Interviewer: The surface this nanobody covers on the HTH XrE protein takes in the target's first helix and an acidic stretch near its other end.

The target sequence is: MGLAKFRKDAGLTLHQLAAKSGVNYQKIWQIEHGVIKAENIALKTAKKLADALDCDPQDLLTPDNEE

The starting nanobody is: QVQLVETGGGLVQPGGSLRLSCTASGFTSDRYPERWVRQAPGKGLEWLSGILGRSGFATYADSVKGRFTISRDNAKNTLYLQMNSLQPDDTAVYFCAAPARVYDPSSGGYSIKEYWGQGTQVTVSS

Predicted structure:
């Protein structure tokens, strides 16, 4: 379970998560599509995304099931 | 031991209201997005609403926006869906779903597992 699953379960588009987290929507897209490997997400980026989704940053370091 | 239980379904006339409840036991679900989903007869699953447990930030599908309200009582570990202005095409089985961090003894580690309630039937008919 990874970033895309958490985002979709929360009912957020890429644009809405970008606005809520302060992370560029293209970076979010790159993480979800494996262009940026989930294990390589910078801690600051993971923290921003996790705060926006009320989850733990470490849960975002797991790839989505579609890898 | 880990369980989600929906209640509050039933038969209601068009224009009526129901409040669904989803109580978690065996875990606390305030750390991950929780949601309501429904399945109408012969159809697939439709996402309705989600809520972030700590902030209370809520989102809705366009089909239910303005009629349904998701909320959570963290002290009771219970998720709610208030459904107003119900119409016949709201007839469905309604599910709550939440992820939880679960220890797996065979691996000696934790993973996030998705839990679903059994579903509660909502029927809107005159």
């Amino acid at each position: 379970m990874g970033l895309a699953k958490f985002r979709k379960d929360a009912g957020l588009t890429l644009h809405q998560l970008a606005a809520k987290s302060g992370v560029n929507y293209q970076k979010i897209w790159q993480i979800e599509h494996g262009v940026i490997k989930a294990e390589n997400i910078a801690l600051k980026t993971a923290k921003k995304l996790a705060d926006a989704l009320d989850c733990d940053p470490q849960d975002l370091l797991t790839p989505d099931n579609e890898e | 031991q880990v369980q989600l239980v929906e209640t509050g379904g039933g038969l209601v006339q068009p224009g009526g209201s129901l409040r669904l409840s989803c109580t978690a036991s065996g875990f606390t679900s305030d750390r991950y997005p929780e949601r309501w989903v429904r399945q109408a007869p012969g159809k697939g699953l439709e996402w309705l609403s989600g809520i972030l447990g700590r902030s209370g930030f809520a989102t809705y599908a366009d089909s239910v926006k303005g009629r349904f309200t998701i909320s959570r009582d963290n002290a009771k570990n219970t998720l709610y869906l208030q459904m107003n202005s119900l119409q016949p095409d709201d007839t469905a089985v309604y599910f709550c779903a939440a992820p939880a961090r679960v220890y797996d003894p065979s691996s000696g580690g934790y993973s996030i597992k998705e839990y679903w309630g059994q579903g509660t039937q909502v029927t809107v008919s005159s």

How are its mutants judged?

Designer: Every effect on binding comes from a model's assessment of a predicted structure, so neither structures nor outcomes are measured. Each mutant is compared with the parent, the best design so far. Numbering is sequential along each chain, not an antibody scheme.

Interviewer: In the binder's CDR3, Glu114 touches target Met1 and lies near the similarly charged Asp9. What does p.Glu114Val do?

Designer: It is predicted to weaken binding greatly, leaving no reliable placement for the binder. The acid may matter despite its acidic neighbour.

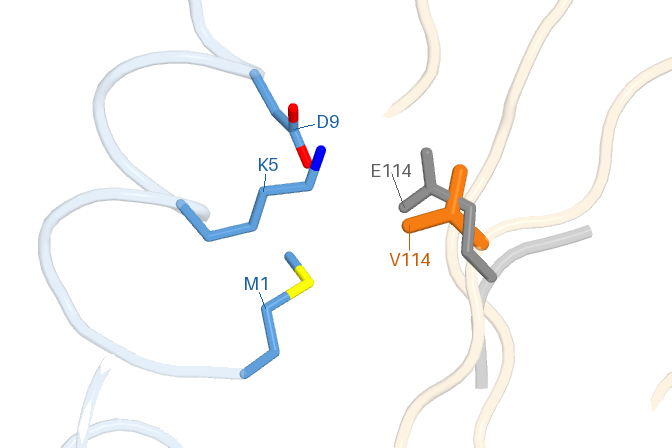
The change p.Glu114Val near target Met1, Lys5 and Asp9, with the old side chain gray, the new orange and target residues blue. The close-ups each come from a single predicted structure, whose polar contacts are dashed; the description keeps to bonds found in a majority of the models.

Interviewer: Arg101 in CDR3 forms a salt bridge with target Asp59. And p.Arg101Lys?

Designer: Predicted binding is about the same, so the parent stays. Lysine pairs with target Asp56 and Asp59, suggesting either positive residue serves.

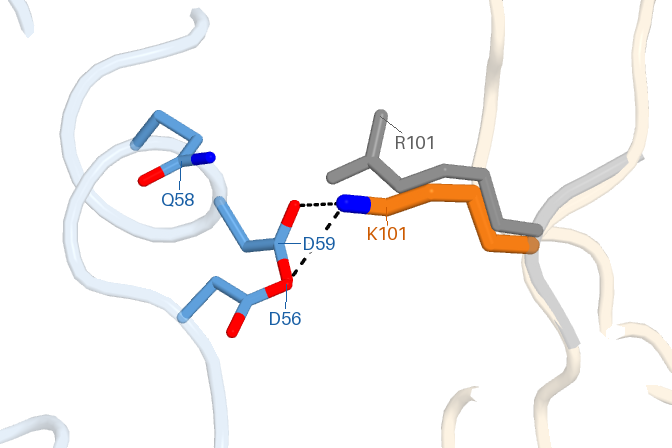
The change p.Arg101Lys beside target Asp56, Gln58 and Asp59.

Interviewer: Ser55 in CDR2 hydrogen-bonds to target Asp54 through both backbone and side chain. What about p.Ser55Tyr with p.Glu114Gln, beside target Met1?

Designer: That mutant is a far poorer predicted binder, with no dependable docking. The pair alone cannot show which change is responsible.

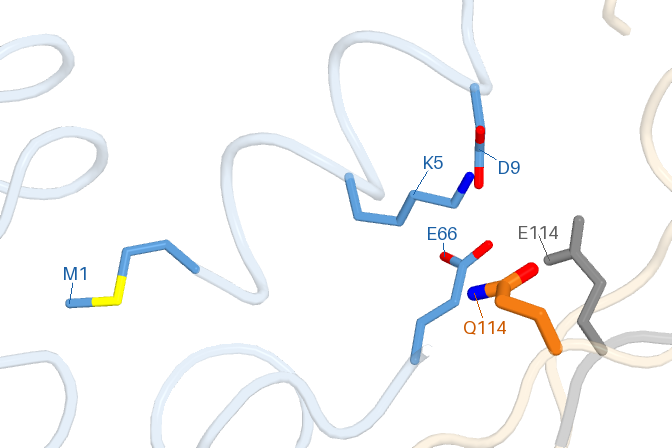
The change p.Glu114Gln with target Met1, Lys5 and Asp9.

Interviewer: And p.Ser55Tyr alone, at that Asp54 contact?

Designer: It is predicted to weaken binding, though less severely. Its placement is also uncertain. The ring may fit badly, and losing binder Glu114 probably adds to the double mutant's cost.

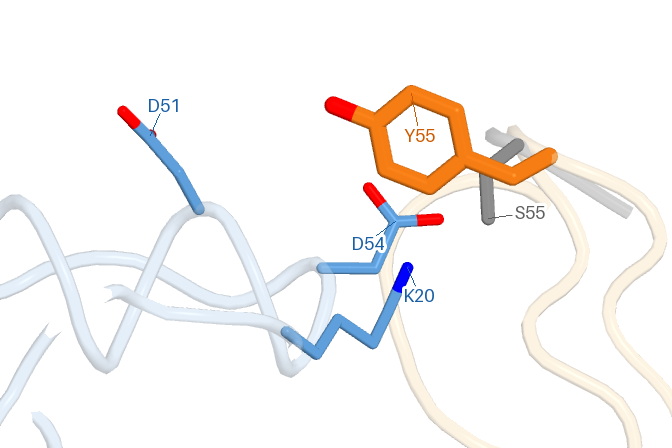
The change p.Ser55Tyr near target Lys20, Asp51 and Asp54.

Interviewer: In CDR2, Leu52 rests against target Leu53 and Asp54, while binder Arg54 touches that aspartate and bonds to it through its backbone. What of p.Leu52Arg with p.Arg54Phe?

Designer: Together they make a much poorer predicted binder. No trustworthy complex emerges, so contacts cannot explain the loss.

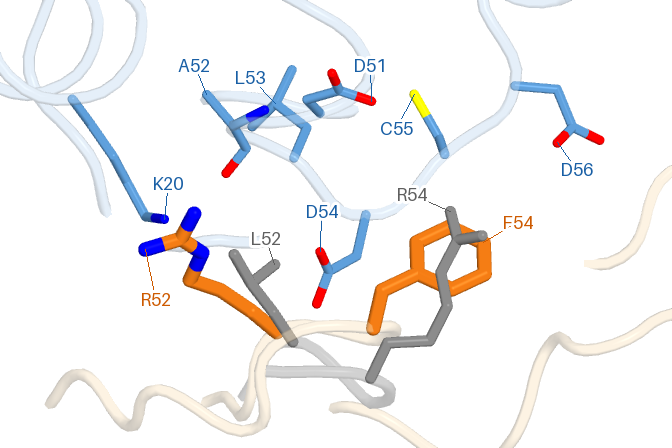
The changes p.Leu52Arg and p.Arg54Phe, laid onto the parent's pose, near target Leu53, Asp54 and Asp56.

Interviewer: Suppose p.Ser55His replaces the serine bonded to target Asp54?

Designer: The mutant is a poorer predicted binder. Histidine still bonds to that aspartate, but the backbone bond goes, and binder Phe57 leaves target Lys20. Despite gains elsewhere, the larger residue may displace the loop.

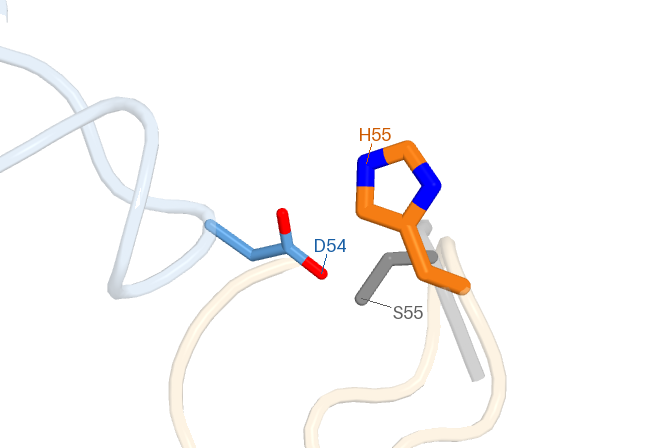
The change p.Ser55His beside target Asp54.

Interviewer: In CDR3, Pro99 touches target Met1, and binder Lys113 has no lasting contact. How do p.Pro99Leu and p.Lys113Arg fare?

Designer: They are predicted to strengthen binding, and both enter the parent. Leucine reaches target Met1, Lys5 and Phe6, while binder Arg113 still lacks a partner. Binder Arg54 also gains a salt bridge to target Asp56. Fuller hydrophobic packing is plausible, but neither change is isolated.

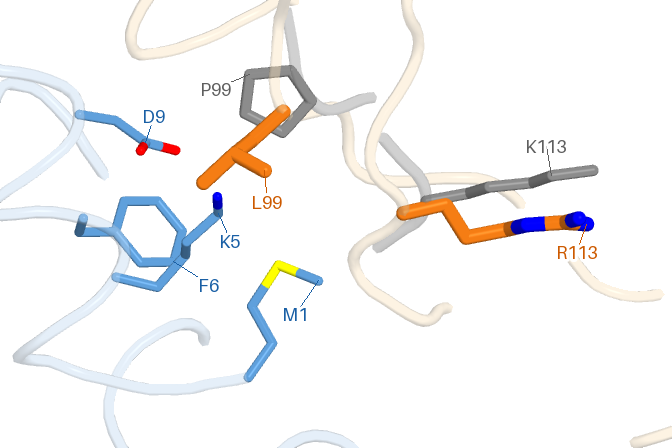
The changes p.Pro99Leu and p.Lys113Arg with target Met1, Lys5, Phe6 and Asp9.

Interviewer: Binder Glu114 now forms a salt bridge with target Lys5. What happens with p.Glu114Leu?

Designer: It gives a far poorer predicted binder that cannot be placed reliably. Leucine cannot pair with lysine's charge, which may be why.

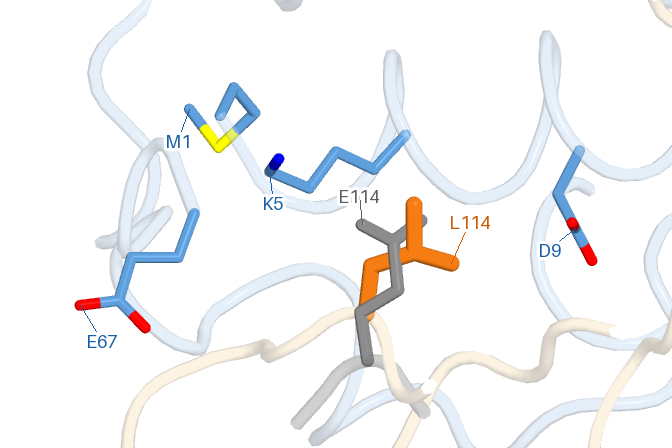
The change p.Glu114Leu near target Met1, Lys5 and Asp9.

Interviewer: Arg35 in CDR1 pairs with target Asp9 but sits near the target's positive Lys5. And p.Arg35Gln?

Designer: That is predicted to weaken binding sharply, with no convincing arrangement of the chains. The salt bridge probably outweighs the nearby repulsion.

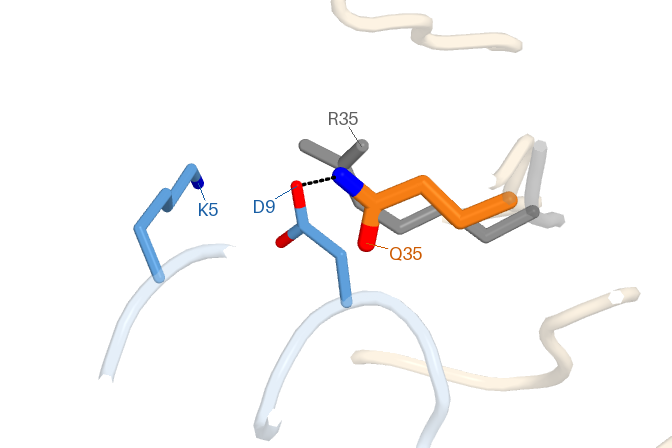
The change p.Arg35Gln beside target Lys5 and Asp9.

Interviewer: Pro33 in CDR1 lies against target Phe6, Asp9 and Ala10. What does p.Pro33Gln give?

Designer: A better predicted binder, which becomes the parent. Glutamine still touches target Asp9 and hydrogen-bonds to the backbone of Phe6. Proline cannot donate such a bond, which may explain the gain.

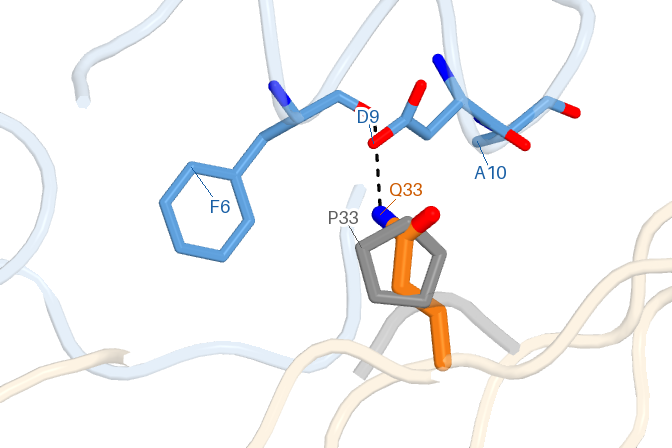
The change p.Pro33Gln with target Phe6, Asp9 and Ala10.

Interviewer: What if p.Ser55Asp replaces the serine holding target Asp54?

Designer: It is predicted to weaken binding greatly. The new aspartate pairs with target Lys20 instead of bonding to Asp54, and binder Arg54 loses target Cys55 and Asp56. Repulsion between acids likely shifts the loop.

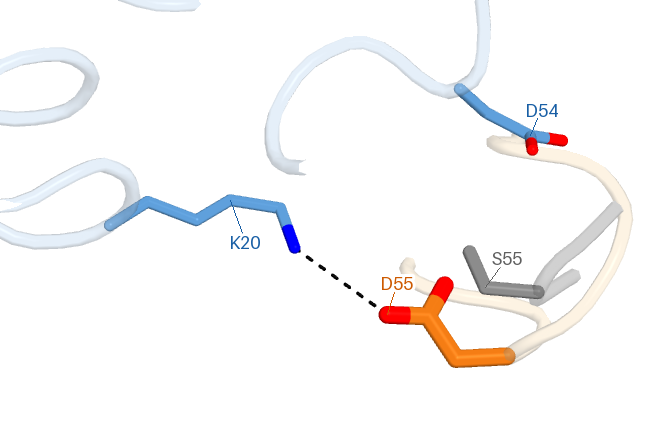
The change p.Ser55Asp near target Lys20 and Asp54.

Interviewer: Ile112 in CDR3 nestles against target Met1, Phe6 and Asp59. How about p.Ile112Tyr?

Designer: This is a much poorer predicted binder. Tyrosine keeps those neighbours and even hydrogen-bonds to Asp59, but binder Arg54 loses target Cys55. The ring may be too bulky.

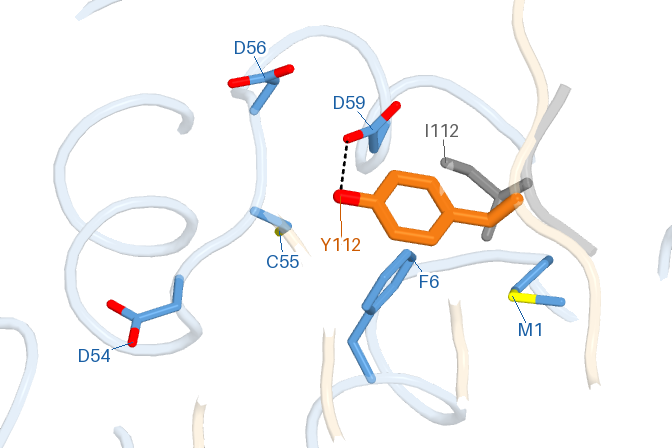
The change p.Ile112Tyr among target Met1, Phe6 and Asp59.

Interviewer: And p.Ile112Val, against the same target residues?

Designer: Valine is predicted to strengthen binding and is carried forward. Its partners are unchanged, so contacts do not explain the gain, though a smaller residue may fit more easily.

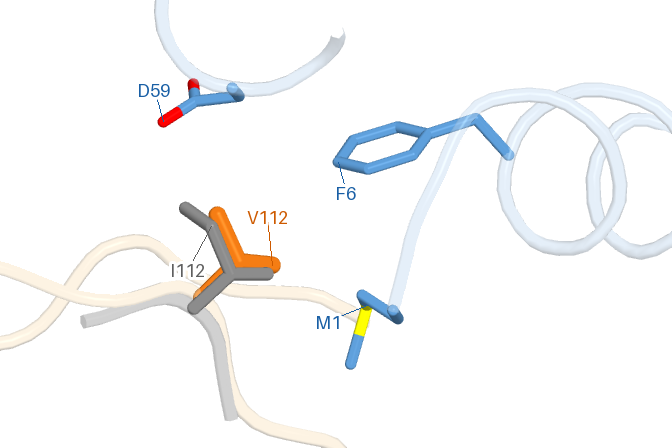
The change p.Ile112Val among target Met1, Phe6 and Asp59.

Interviewer: What about p.Glu114Asp, shortening the acid paired with target Lys5?

Designer: Predicted binding is essentially unchanged, and the parent keeps glutamate. Aspartate preserves the salt bridge, suggesting that charge matters more than length.

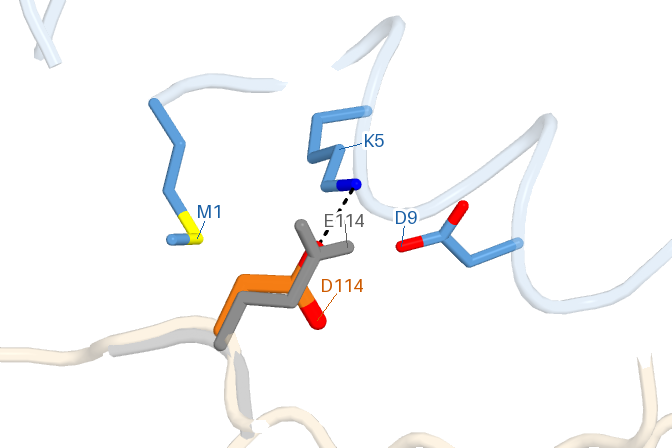
The change p.Glu114Asp near target Met1, Lys5 and Asp9.

Interviewer: Binder Ser55 still bonds to target Asp54. How does p.Ser55Asp fare in this parent?

Designer: Again the mutant is a far poorer predicted binder. It trades target Asp54 for Lys20, and binder Arg54 loses the same partners, consistent with repulsion.

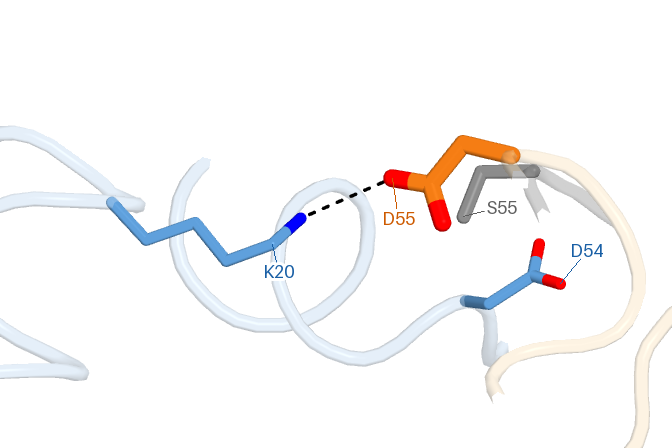
The change p.Ser55Asp with target Lys20 and Asp54.

Interviewer: Gly109 in CDR3 has no regular target partner. What of p.Gly109Arg with p.Glu114Asp, at the bridge to target Lys5?

Designer: The pair is predicted to weaken binding. That bridge survives and binder Arg109 finds no stable contact, while binder Arg54 loses target Cys55 and Asp56. Since p.Glu114Asp alone is neutral, suspicion falls on replacing glycine, perhaps through altered loop shape.

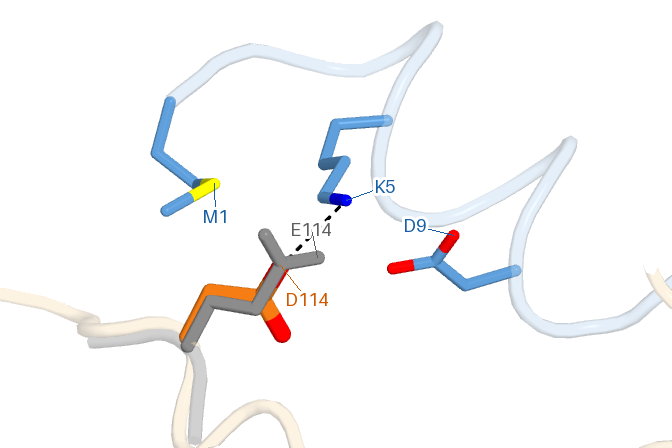
The change p.Glu114Asp beside target Met1, Lys5 and Asp9.

Interviewer: Binder Val112 touches target Met1, Phe6 and Asp59. What follows from p.Val112Phe?

Designer: A much poorer predicted binder. Phenylalanine keeps target Met1 and Phe6 but loses Asp59. As with tyrosine, space seems too limited for a ring.

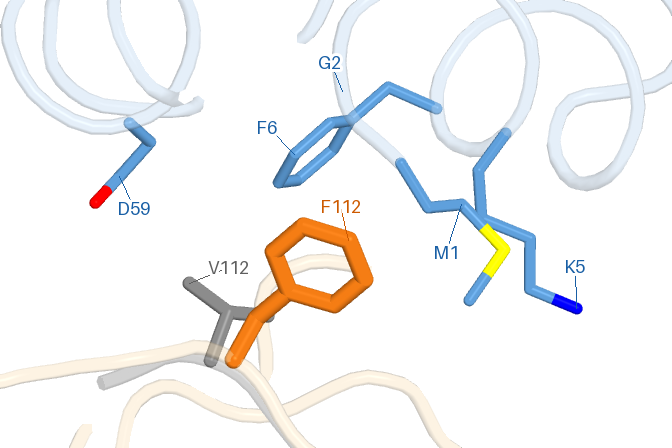
The change p.Val112Phe near target Met1, Phe6 and Asp59.

Interviewer: And p.Arg35Asn, at the salt bridge with target Asp9?

Designer: It is predicted to weaken binding severely. Asparagine touches that aspartate without pairing with its charge. Together with the glutamine result, this suggests that a neutral amide cannot replace arginine here.

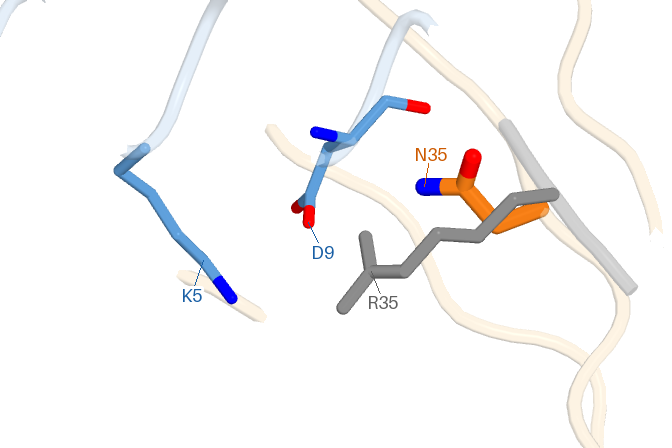
The change p.Arg35Asn beside target Lys5 and Asp9.

Interviewer: Which design comes out best overall?

Designer: The one carrying p.Pro33Gln, p.Pro99Leu, p.Ile112Val and p.Lys113Arg. It is a far better predicted binder than the start, with a confidently modelled interface.

Its sequence is: QVQLVETGGGLVQPGGSLRLSCTASGFTSDRYQERWVRQAPGKGLEWLSGILGRSGFATYADSVKGRFTISRDNAKNTLYLQMNSLQPDDTAVYFCAALARVYDPSSGGYSVREYWGQGTQVTVSS

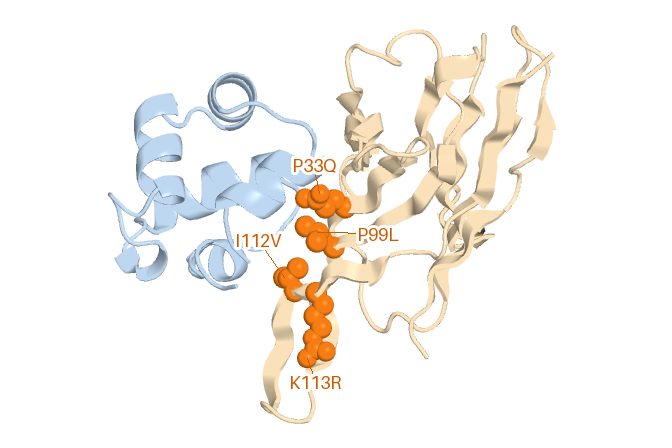
The whole final complex, with the target pale blue, the binder pale orange and side chains differing from the start as orange spheres.

Interviewer: What does this target want from a binder?

Designer: Along its first helix, the predictions favor complementary charges: binder Arg35 for target Asp9, and an acid at binder position 114 for target Lys5. They also favor binder Gln33 bonding to the target backbone. Target Met1 and Phe6 suit aliphatic partners: a small valine at binder position 112 and probably leucine at 99.

At the acidic stretch, they favor binder Ser55 against target Asp54, and arginine or lysine at binder position 101 against target Asp59. Binder Tyr32 and Arg54 also engage this stretch, though their individual contributions are untested.

The predictions argue against neutralizing binder positions 35 or 114, placing rings at 112, or putting bulk or negative charge at 55. A new hydrogen bond or salt bridge need not help when existing contacts are lost with it.